Student: The target is the ribonuclease P protein component from Carboxydothermus hydrogenoformans.

Target sequence: MNKCRFLSKNEEYRNIYQNGRSIASRYFVVYYLKNEDEKKLPSFGISVSKKIGKAVVRNRLRRRLKEALKRLCFEFLPGYDYVIIPRLSFKNDEFSVILEQLLYIIKLMKRSIDNA

Starting binder: MEELARQAAENLDAFYRFLALREEGAFELTEEERQFMGQMLIQLLELKKQGFDLSNIPVDIDFDVDN

This is the structural model for those sequences.
Amino acid sequence: MNKCRFLSKNEEYRNIYQNGRSIASRYFVVYYLKNEDEKKLPSFGISVSKKIGKAVVRNRLRRRLKEALKRLCFEFLPGYDYVIIPRLSFKNDEFSVILEQLLYIIKLMKRSIDNA
Amino acid sequence: MEELARQAAENLDAFYRFLALREEGAFELTEEERQFMGQMLIQLLELKKQGFDLSNIPVDIDFDVDN
Repeated sequence: MNKCRFLSKNEEYRNIYQNGRSIASRYFVVYYLKNEDEKKLPSFGISVSKKIGKAVVRNRLRRRLKEALKRLCFEFLPGYDYVIIPRLSFKNDEFSVILEQLLYIIKLMKRSIDNA
Repeated sequence: MEELARQAAENLDAFYRFLALREEGAFELTEEERQFMGQMLIQLLELKKQGFDLSNIPVDIDFDVDN
């Protein structure tokens, strides 16, 4: 079973925030940064604001996001590191909605990378 | 300290509201927007790394720091 990696160090997040590009949709902001190994599986970080809700709500959203990212790993471009940031407008944590909105922003991010 | 974290969180919240004025579709952030949001996130990350307790600040950044 193929496994995408999740970011485990603060410096990984800092590097992506500082040097990456960013795209926003209605529900997500995604930072993305090309790493040195174009064939490496995607790496993901998750950053959730306390304003989204109480800790139980945030932890549930984080778990569902991790599951969705694992499911969509191969839809993301290899050789990039990502940080996924749900926006405050995101009030629906249904798994199918998360998948749809991630697929949407993945498509637009790929277009943005191709046009650059 | 806690005041710096609160200011960064408030600035980030204001920035989210600013983004909400834009159209519903997906859009790439301009370099200024990316840098502004990124610096606020970096500031909060650095305070957390230094061991400041951010539990009382209205913005929490949940990192998955599992090795």

Tutor: All structures and outcomes here are computed predictions, with no measurement behind them.

Student: What happens on changing the binder's leucine 41 to lysine?

Tutor: The candidate scores below the starting design, which remains our template, the best design so far. This replacement puts a charge at a hydrophobic position in the second helix. Neither design has a reliable placement on the target, so contacts cannot explain the loss.

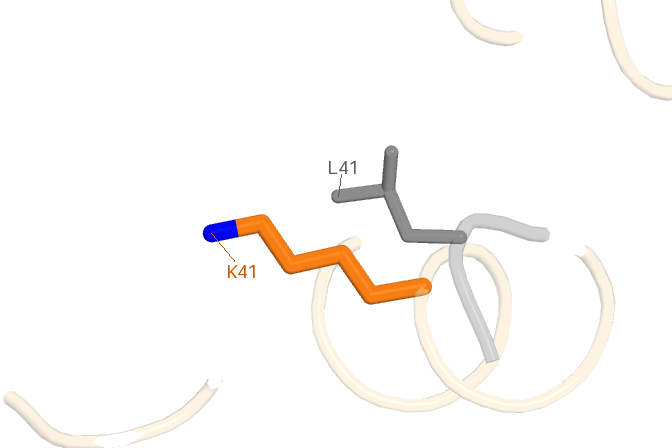
Leucine 41 to lysine, with the old binder overlaid on the new pose, the old side chain gray and the new orange; target residues, blue in close-ups, are too distant to appear. These views use one predicted model apiece and draw its polar contacts as dashes; the description keeps to bonds found in a majority of the models.

Student: What about glycine 38 to tryptophan together with proline 58 to aspartate?

Tutor: The calculation disfavors the pair. One adds bulk to the second helix, and the other trades a rigid loop residue for a charged one. The binding arrangement is uncertain before and after, and neither replacement can be blamed alone.

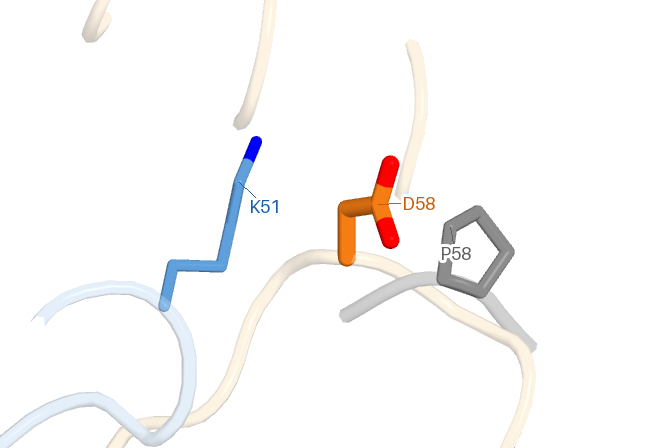
Proline 58 to aspartate near target Lys51, with the old binder overlaid on the new pose.

Student: And phenylalanine 63 to tyrosine?

Tutor: It is predicted to be harmless but no help, so the template stays. This second-strand position keeps its aromatic ring and gains a hydroxyl, and the binder still has no dependable pose.

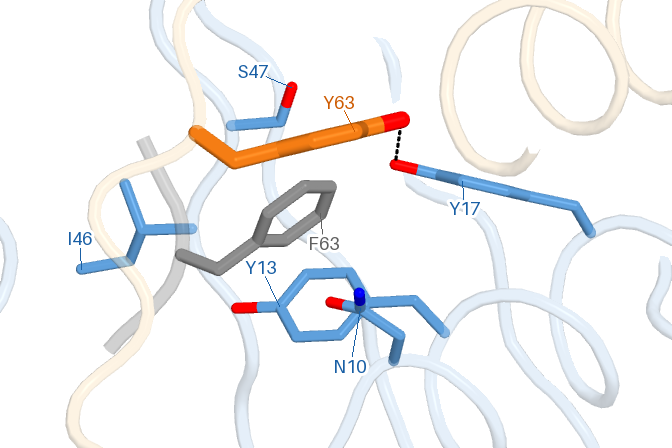
Phenylalanine 63 to tyrosine, with target Tyr13, Tyr17 and Ser47.

Student: How does alanine 26 to serine fare?

Tutor: That is a predicted loss. Serine makes a small side chain in the first strand more polar, but with both poses uncertain, no particular contact accounts for the result.

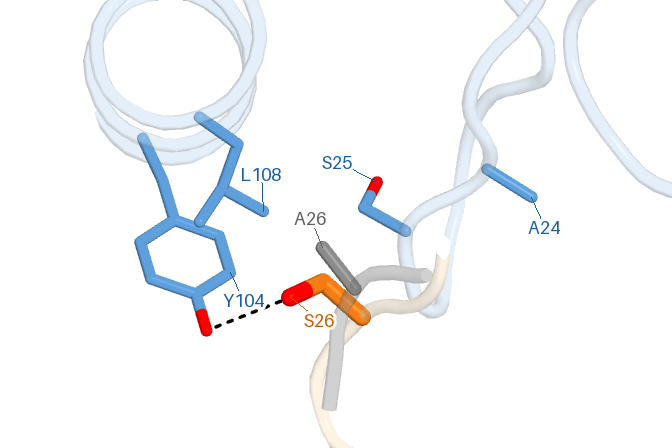
Alanine 26 to serine, with target Ser25, Tyr104 and Leu108.

Student: What does valine 59 to glycine do?

Tutor: It is favored by the calculation and becomes the template. The binder now has a credible pose, in which Gly59, in a loop, only grazes target Ser49 and Lys51. Glycine offers no side chain for packing, so it may help by letting the loop bend in a way that branched valine resists.

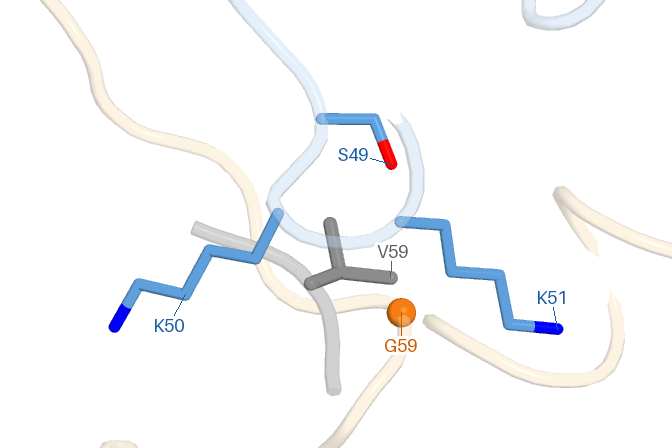
Valine 59 to glycine, with target Ser49, Lys50 and Lys51.

Student: On that template, what about alanine 26 to tryptophan?

Tutor: This candidate scores below the template. Binder Ala26 rests against target Ser25, Tyr104 and Leu108. Tryptophan keeps Leu108 and reaches Ile23 but loses the other two, which suggests the ring is too large to sit in the same place. New contacts from binder Arg34 to target Ser22 and Tyr31 do not make up the difference.

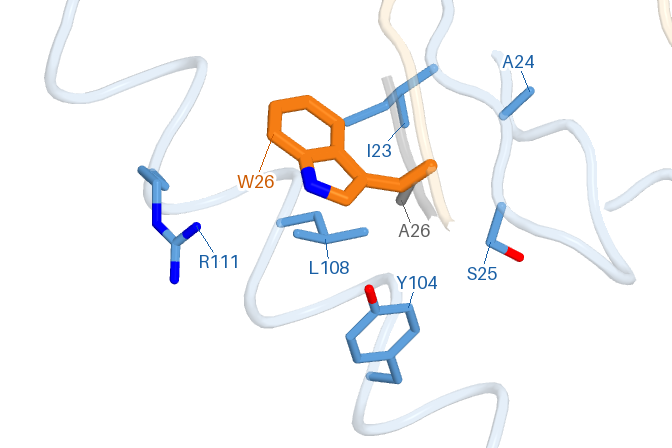
Alanine 26 to tryptophan, with target Ile23, Ser25, Tyr104 and Leu108.

Student: And isoleucine 42 to lysine?

Tutor: The predicted loss is large. In the binder's second helix, Ile42 lies against target Arg14, Tyr17 and Gln18, and with lysine the binder can no longer be placed reliably. Lysine probably covers the tyrosine ring less well while bringing a positive charge beside the arginine.

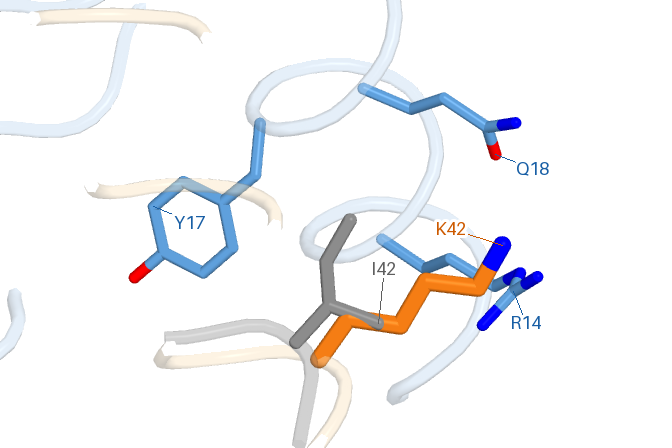
Isoleucine 42 to lysine, overlaid on the earlier pose, with target Arg14, Tyr17 and Gln18.

Student: What comes of aspartate 66 to histidine?

Tutor: It is strongly disfavored. Binder Asp66, in the terminal loop, makes a backbone-to-backbone hydrogen bond with target Ser8, whereas the histidine candidate has no well-defined pose. Histidine could make that same bond, so the contact alone does not explain this. Losing a negative charge against such a basic target may matter.

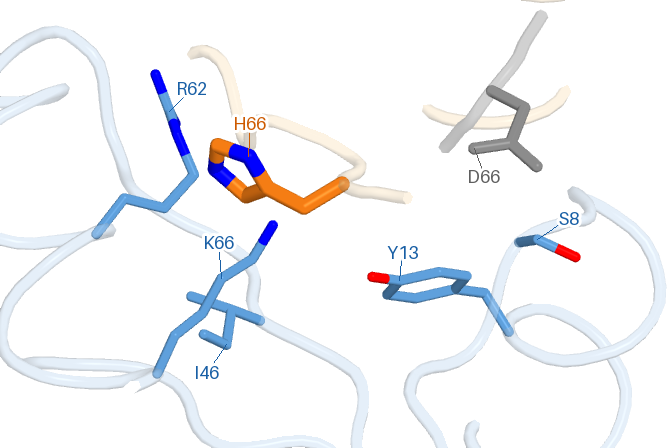
Aspartate 66 to histidine, overlaid on the earlier pose, with target Ser8, Arg62 and Lys66.

Student: How about aspartate 13 to leucine?

Tutor: It scores about level with the template and is not kept. At this first-helix position, a salt bridge to target Lys51 gives way to packing against the same lysine. Binder Tyr16, Leu29 and Met37 also gain contacts with target Leu88, Ala24 and Ile85, respectively. The added packing may offset the lost charge pair.

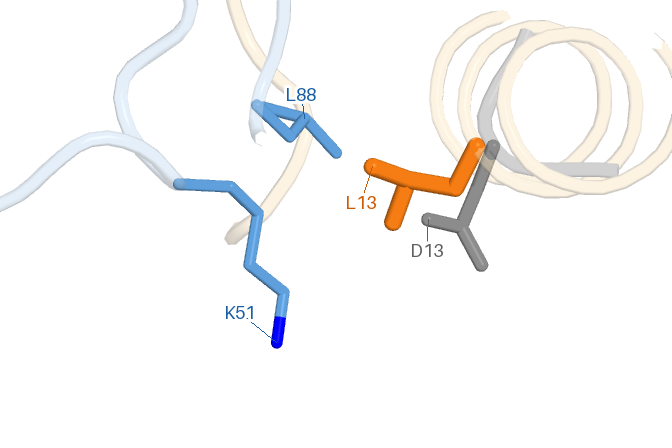
Aspartate 13 to leucine, with target Lys51 and Leu88.

Student: What about phenylalanine 63 to isoleucine?

Tutor: A predicted gain makes this the new template. Phenylalanine touches target Tyr13, Tyr17 and Ser47, while isoleucine keeps only Tyr13 and Ser47. Binder Leu45 shifts onto target Tyr17, leaving Asn10, Tyr13 and Arg14, and binder Pro58 meets target Lys51. The smaller hydrophobic side chain may let its neighbors settle differently, though the contacts give no clear reason for a gain.

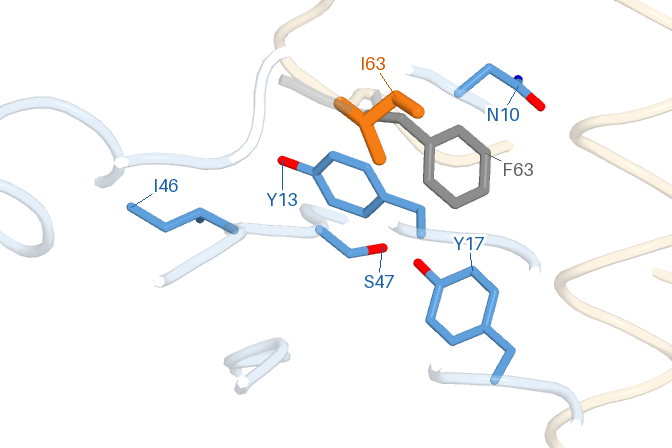
Phenylalanine 63 to isoleucine, with target Tyr13, Tyr17 and Ser47.

Student: And tyrosine 16 to aspartate?

Tutor: It is predicted to be helpful and is carried forward. Binder Tyr16, in the first helix, leans on target Arg87 and makes a backbone hydrogen bond to it. Aspartate keeps that bond, adds a salt bridge to the arginine and touches target Leu88, so charge pairing is a likely reason. Elsewhere, binder Met37 meets target Ile85 and binder Leu45 regains target Asn10 and Arg14, while binder Arg34 loses its packing against target Gly20.

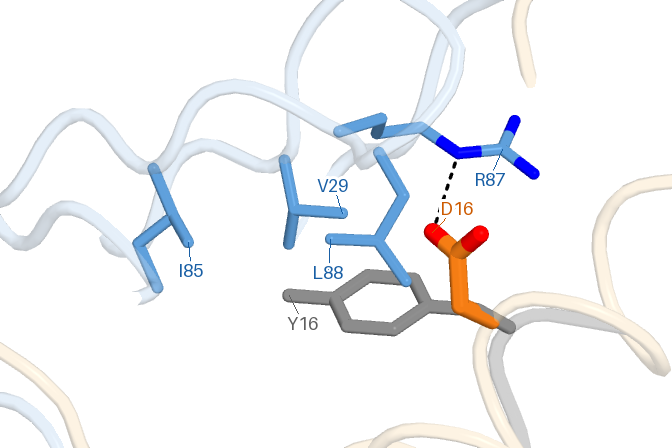
Tyrosine 16 to aspartate, with target Ile85, Arg87 and Leu88.

Student: What does aspartate 60 to serine do?

Tutor: The calculation has no real preference, and the template stands. The binder's loop residue Asp60 engages target Lys50 through packing, a salt bridge and a hydrogen bond between backbones. Serine retains only the hydrogen bond, suggesting that the side-chain contacts add little.

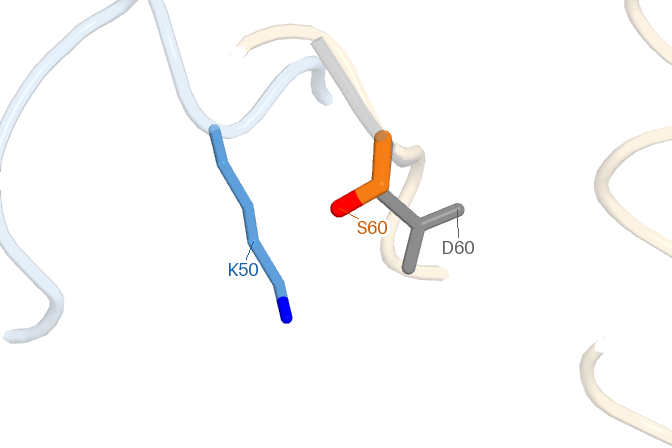
Aspartate 60 to serine, with target Lys50.

Student: Suppose we combine leucine 29 to glutamate with leucine 45 to histidine?

Tutor: That candidate scores far below the template and loses its reliable pose. Binder Leu29, in a loop, packs against target Ser22 and pairs with its backbone. Binder Leu45, in the second helix, covers target Asn10, Tyr13, Arg14 and Tyr17. More polar side chains plausibly suit these packed positions poorly, but the two effects cannot be separated.

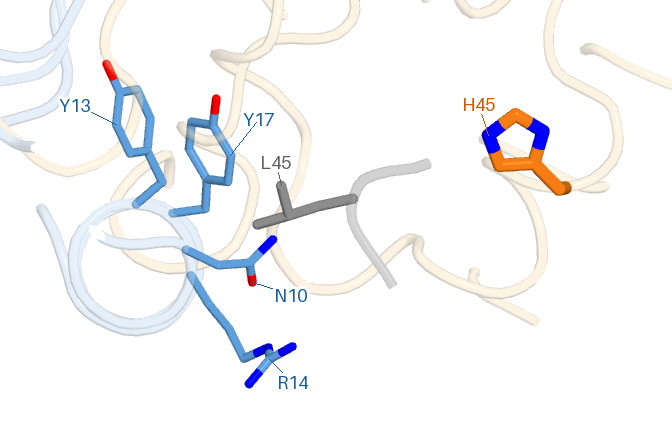
Leucine 45 to histidine, overlaid on the earlier pose, with target Asn10, Tyr13, Arg14 and Tyr17.

Student: And aspartate 13 to valine with isoleucine 63 to phenylalanine?

Tutor: Together they score above the template and take its place. Binder Val13 gives up the salt bridge to target Lys51 but still packs there and also reaches Leu88. Binder Phe63 keeps target Ser47 and exchanges Tyr13 for Tyr17.

Binder Asp16 and Leu45 gain hydrogen bonds to target Leu88 and Asn10, respectively. Against that, binder Pro58 loses a backbone bond to target Lys51, and target Lys50 loses packing from binder Asp62 while the like-charged binder Lys48 draws near. Neither replacement earns the credit alone, and since isoleucine is favored at position 63 in an earlier template, the preference there may depend on context.

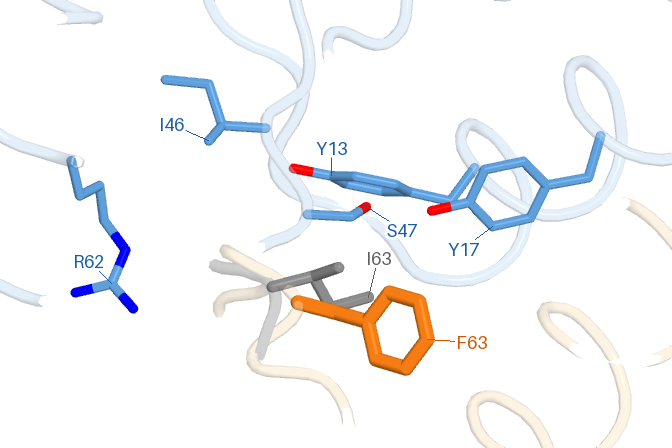
Isoleucine 63 to phenylalanine, with target Tyr13, Tyr17 and Ser47.

Student: How does aspartate 60 to serine fare on this template?

Tutor: Again it is predicted to be harmless, and it is not adopted. Serine keeps just the backbone bond to target Lys50, but binder Asp62 picks up a salt bridge to that lysine and packs against target Arg58, which may compensate. Binder Lys48 no longer sits close to target Lys50, while binder Glu46 and Phe63 lose packing against target Arg14 and Ser47, respectively.

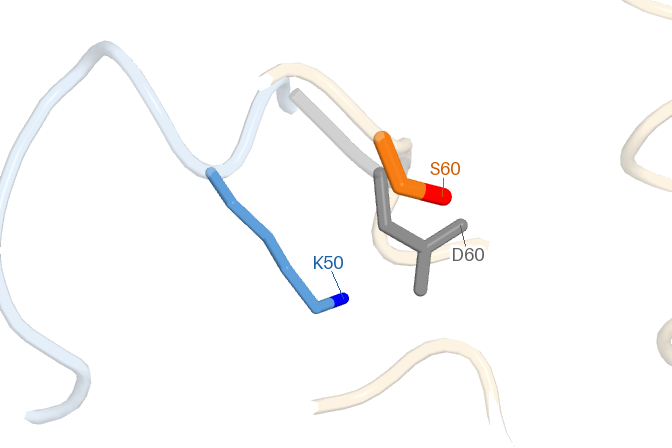
Aspartate 60 to serine, beside target Lys50.

Student: What about alanine 26 to leucine?

Tutor: There is neither a predicted gain nor a loss, so alanine stays. Leucine retains target Ser25, Tyr104 and Leu108 and adds Ile105, while binder Glu46 loses packing against target Arg14. Considering serine and tryptophan too, this largely hydrophobic patch seems to accept small or medium nonpolar side chains.

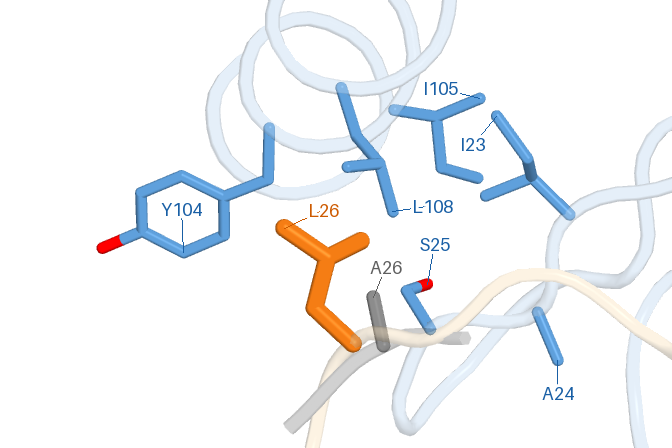
Alanine 26 to leucine, with target Ser25, Tyr104, Ile105 and Leu108.

Student: And glycine 59 to phenylalanine with phenylalanine 63 to lysine?

Tutor: The pair is predicted to be very harmful. Binder Phe59 presses against target Ser49, which glycine only brushes, and binder Lys63 leaves target Tyr17 and Ser47 for Tyr13. Binder Leu45 loses its hydrogen bond to target Asn10, and binder Glu46 its packing against target Arg14. A less flexible loop, a charge at a hydrophobic position, or both could be responsible.

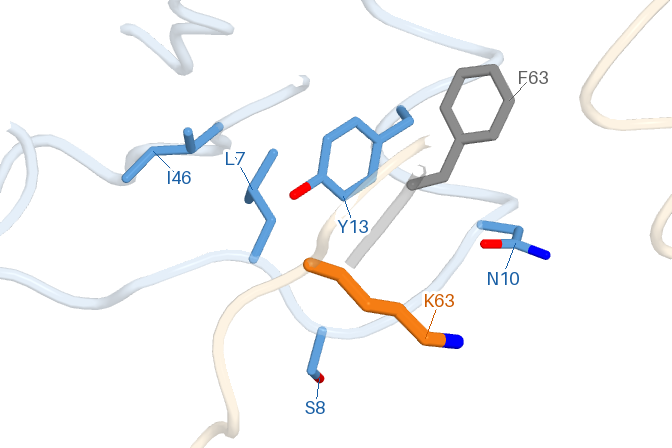
Phenylalanine 63 to lysine, with the old binder overlaid on the new pose, near target Ser8, Asn10 and Tyr13.

Student: What about phenylalanine 27 to leucine with aspartate 60 to leucine?

Tutor: The calculation strongly disfavors this candidate. Both positions keep their backbone bonds, but binder Leu27, in the first strand, loses packing against target Ala24, and binder Leu60 touches target Lys50 without a salt bridge. Binder Arg34 gains contacts with target Tyr17, Arg21 and Ser22, to no avail. Serine's tolerance at position 60 casts suspicion on the lost ring at 27, although leucine at 60 could carry its own cost.

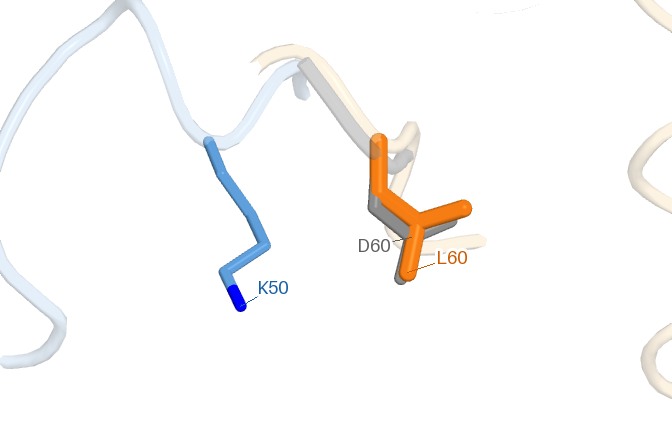
Aspartate 60 to leucine, with target Lys50.

Student: Which design comes out best overall?

Tutor: The template carrying valine 59 to glycine, tyrosine 16 to aspartate and aspartate 13 to valine, with phenylalanine restored at 63. It scores far above the start, and its interface is predicted with confidence.

Its sequence: MEELARQAAENLVAFDRFLALREEGAFELTEEERQFMGQMLIQLLELKKQGFDLSNIPGDIDFDVDN

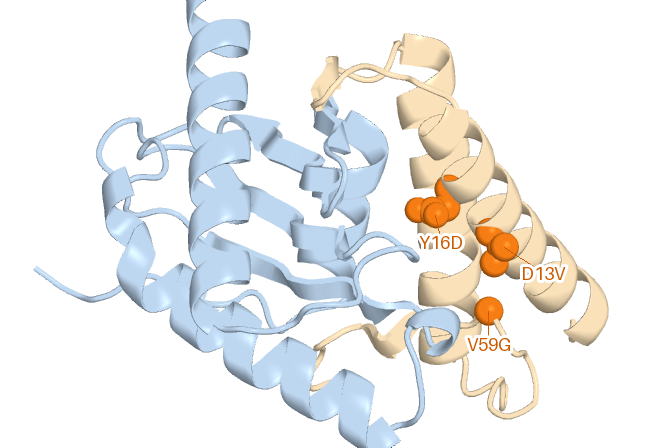
The whole final complex, with the target pale blue, the binder pale orange and side chains that differ from the start as orange spheres.

Student: So what does this target want from a binder?

Tutor: The predictions favor hydrophobic side chains at binder positions 41, 42, 45 and 63, gathered around target Tyr17. Backbone pairing holds the modelled interface on either side: binder Phe27 and Leu29 with target Ala24 and Ser22, and binder Asp60, Asp62 and Asp66 with target Lys50, Val48 and Ser8.

They also favor glycine at binder position 59, aspartate at 16 facing target Arg87, and a modest nonpolar side chain at 26. Not every salt bridge seems needed, since position 13 accepts valine or leucine and 60 accepts serine. The predictions argue against lysine in the hydrophobic cluster, serine or tryptophan at 26, and histidine in place of Asp66. On the weaker evidence of paired replacements, they favor keeping the binder's Phe27 aromatic, Gly38 small, and Leu29 and Leu45 nonpolar.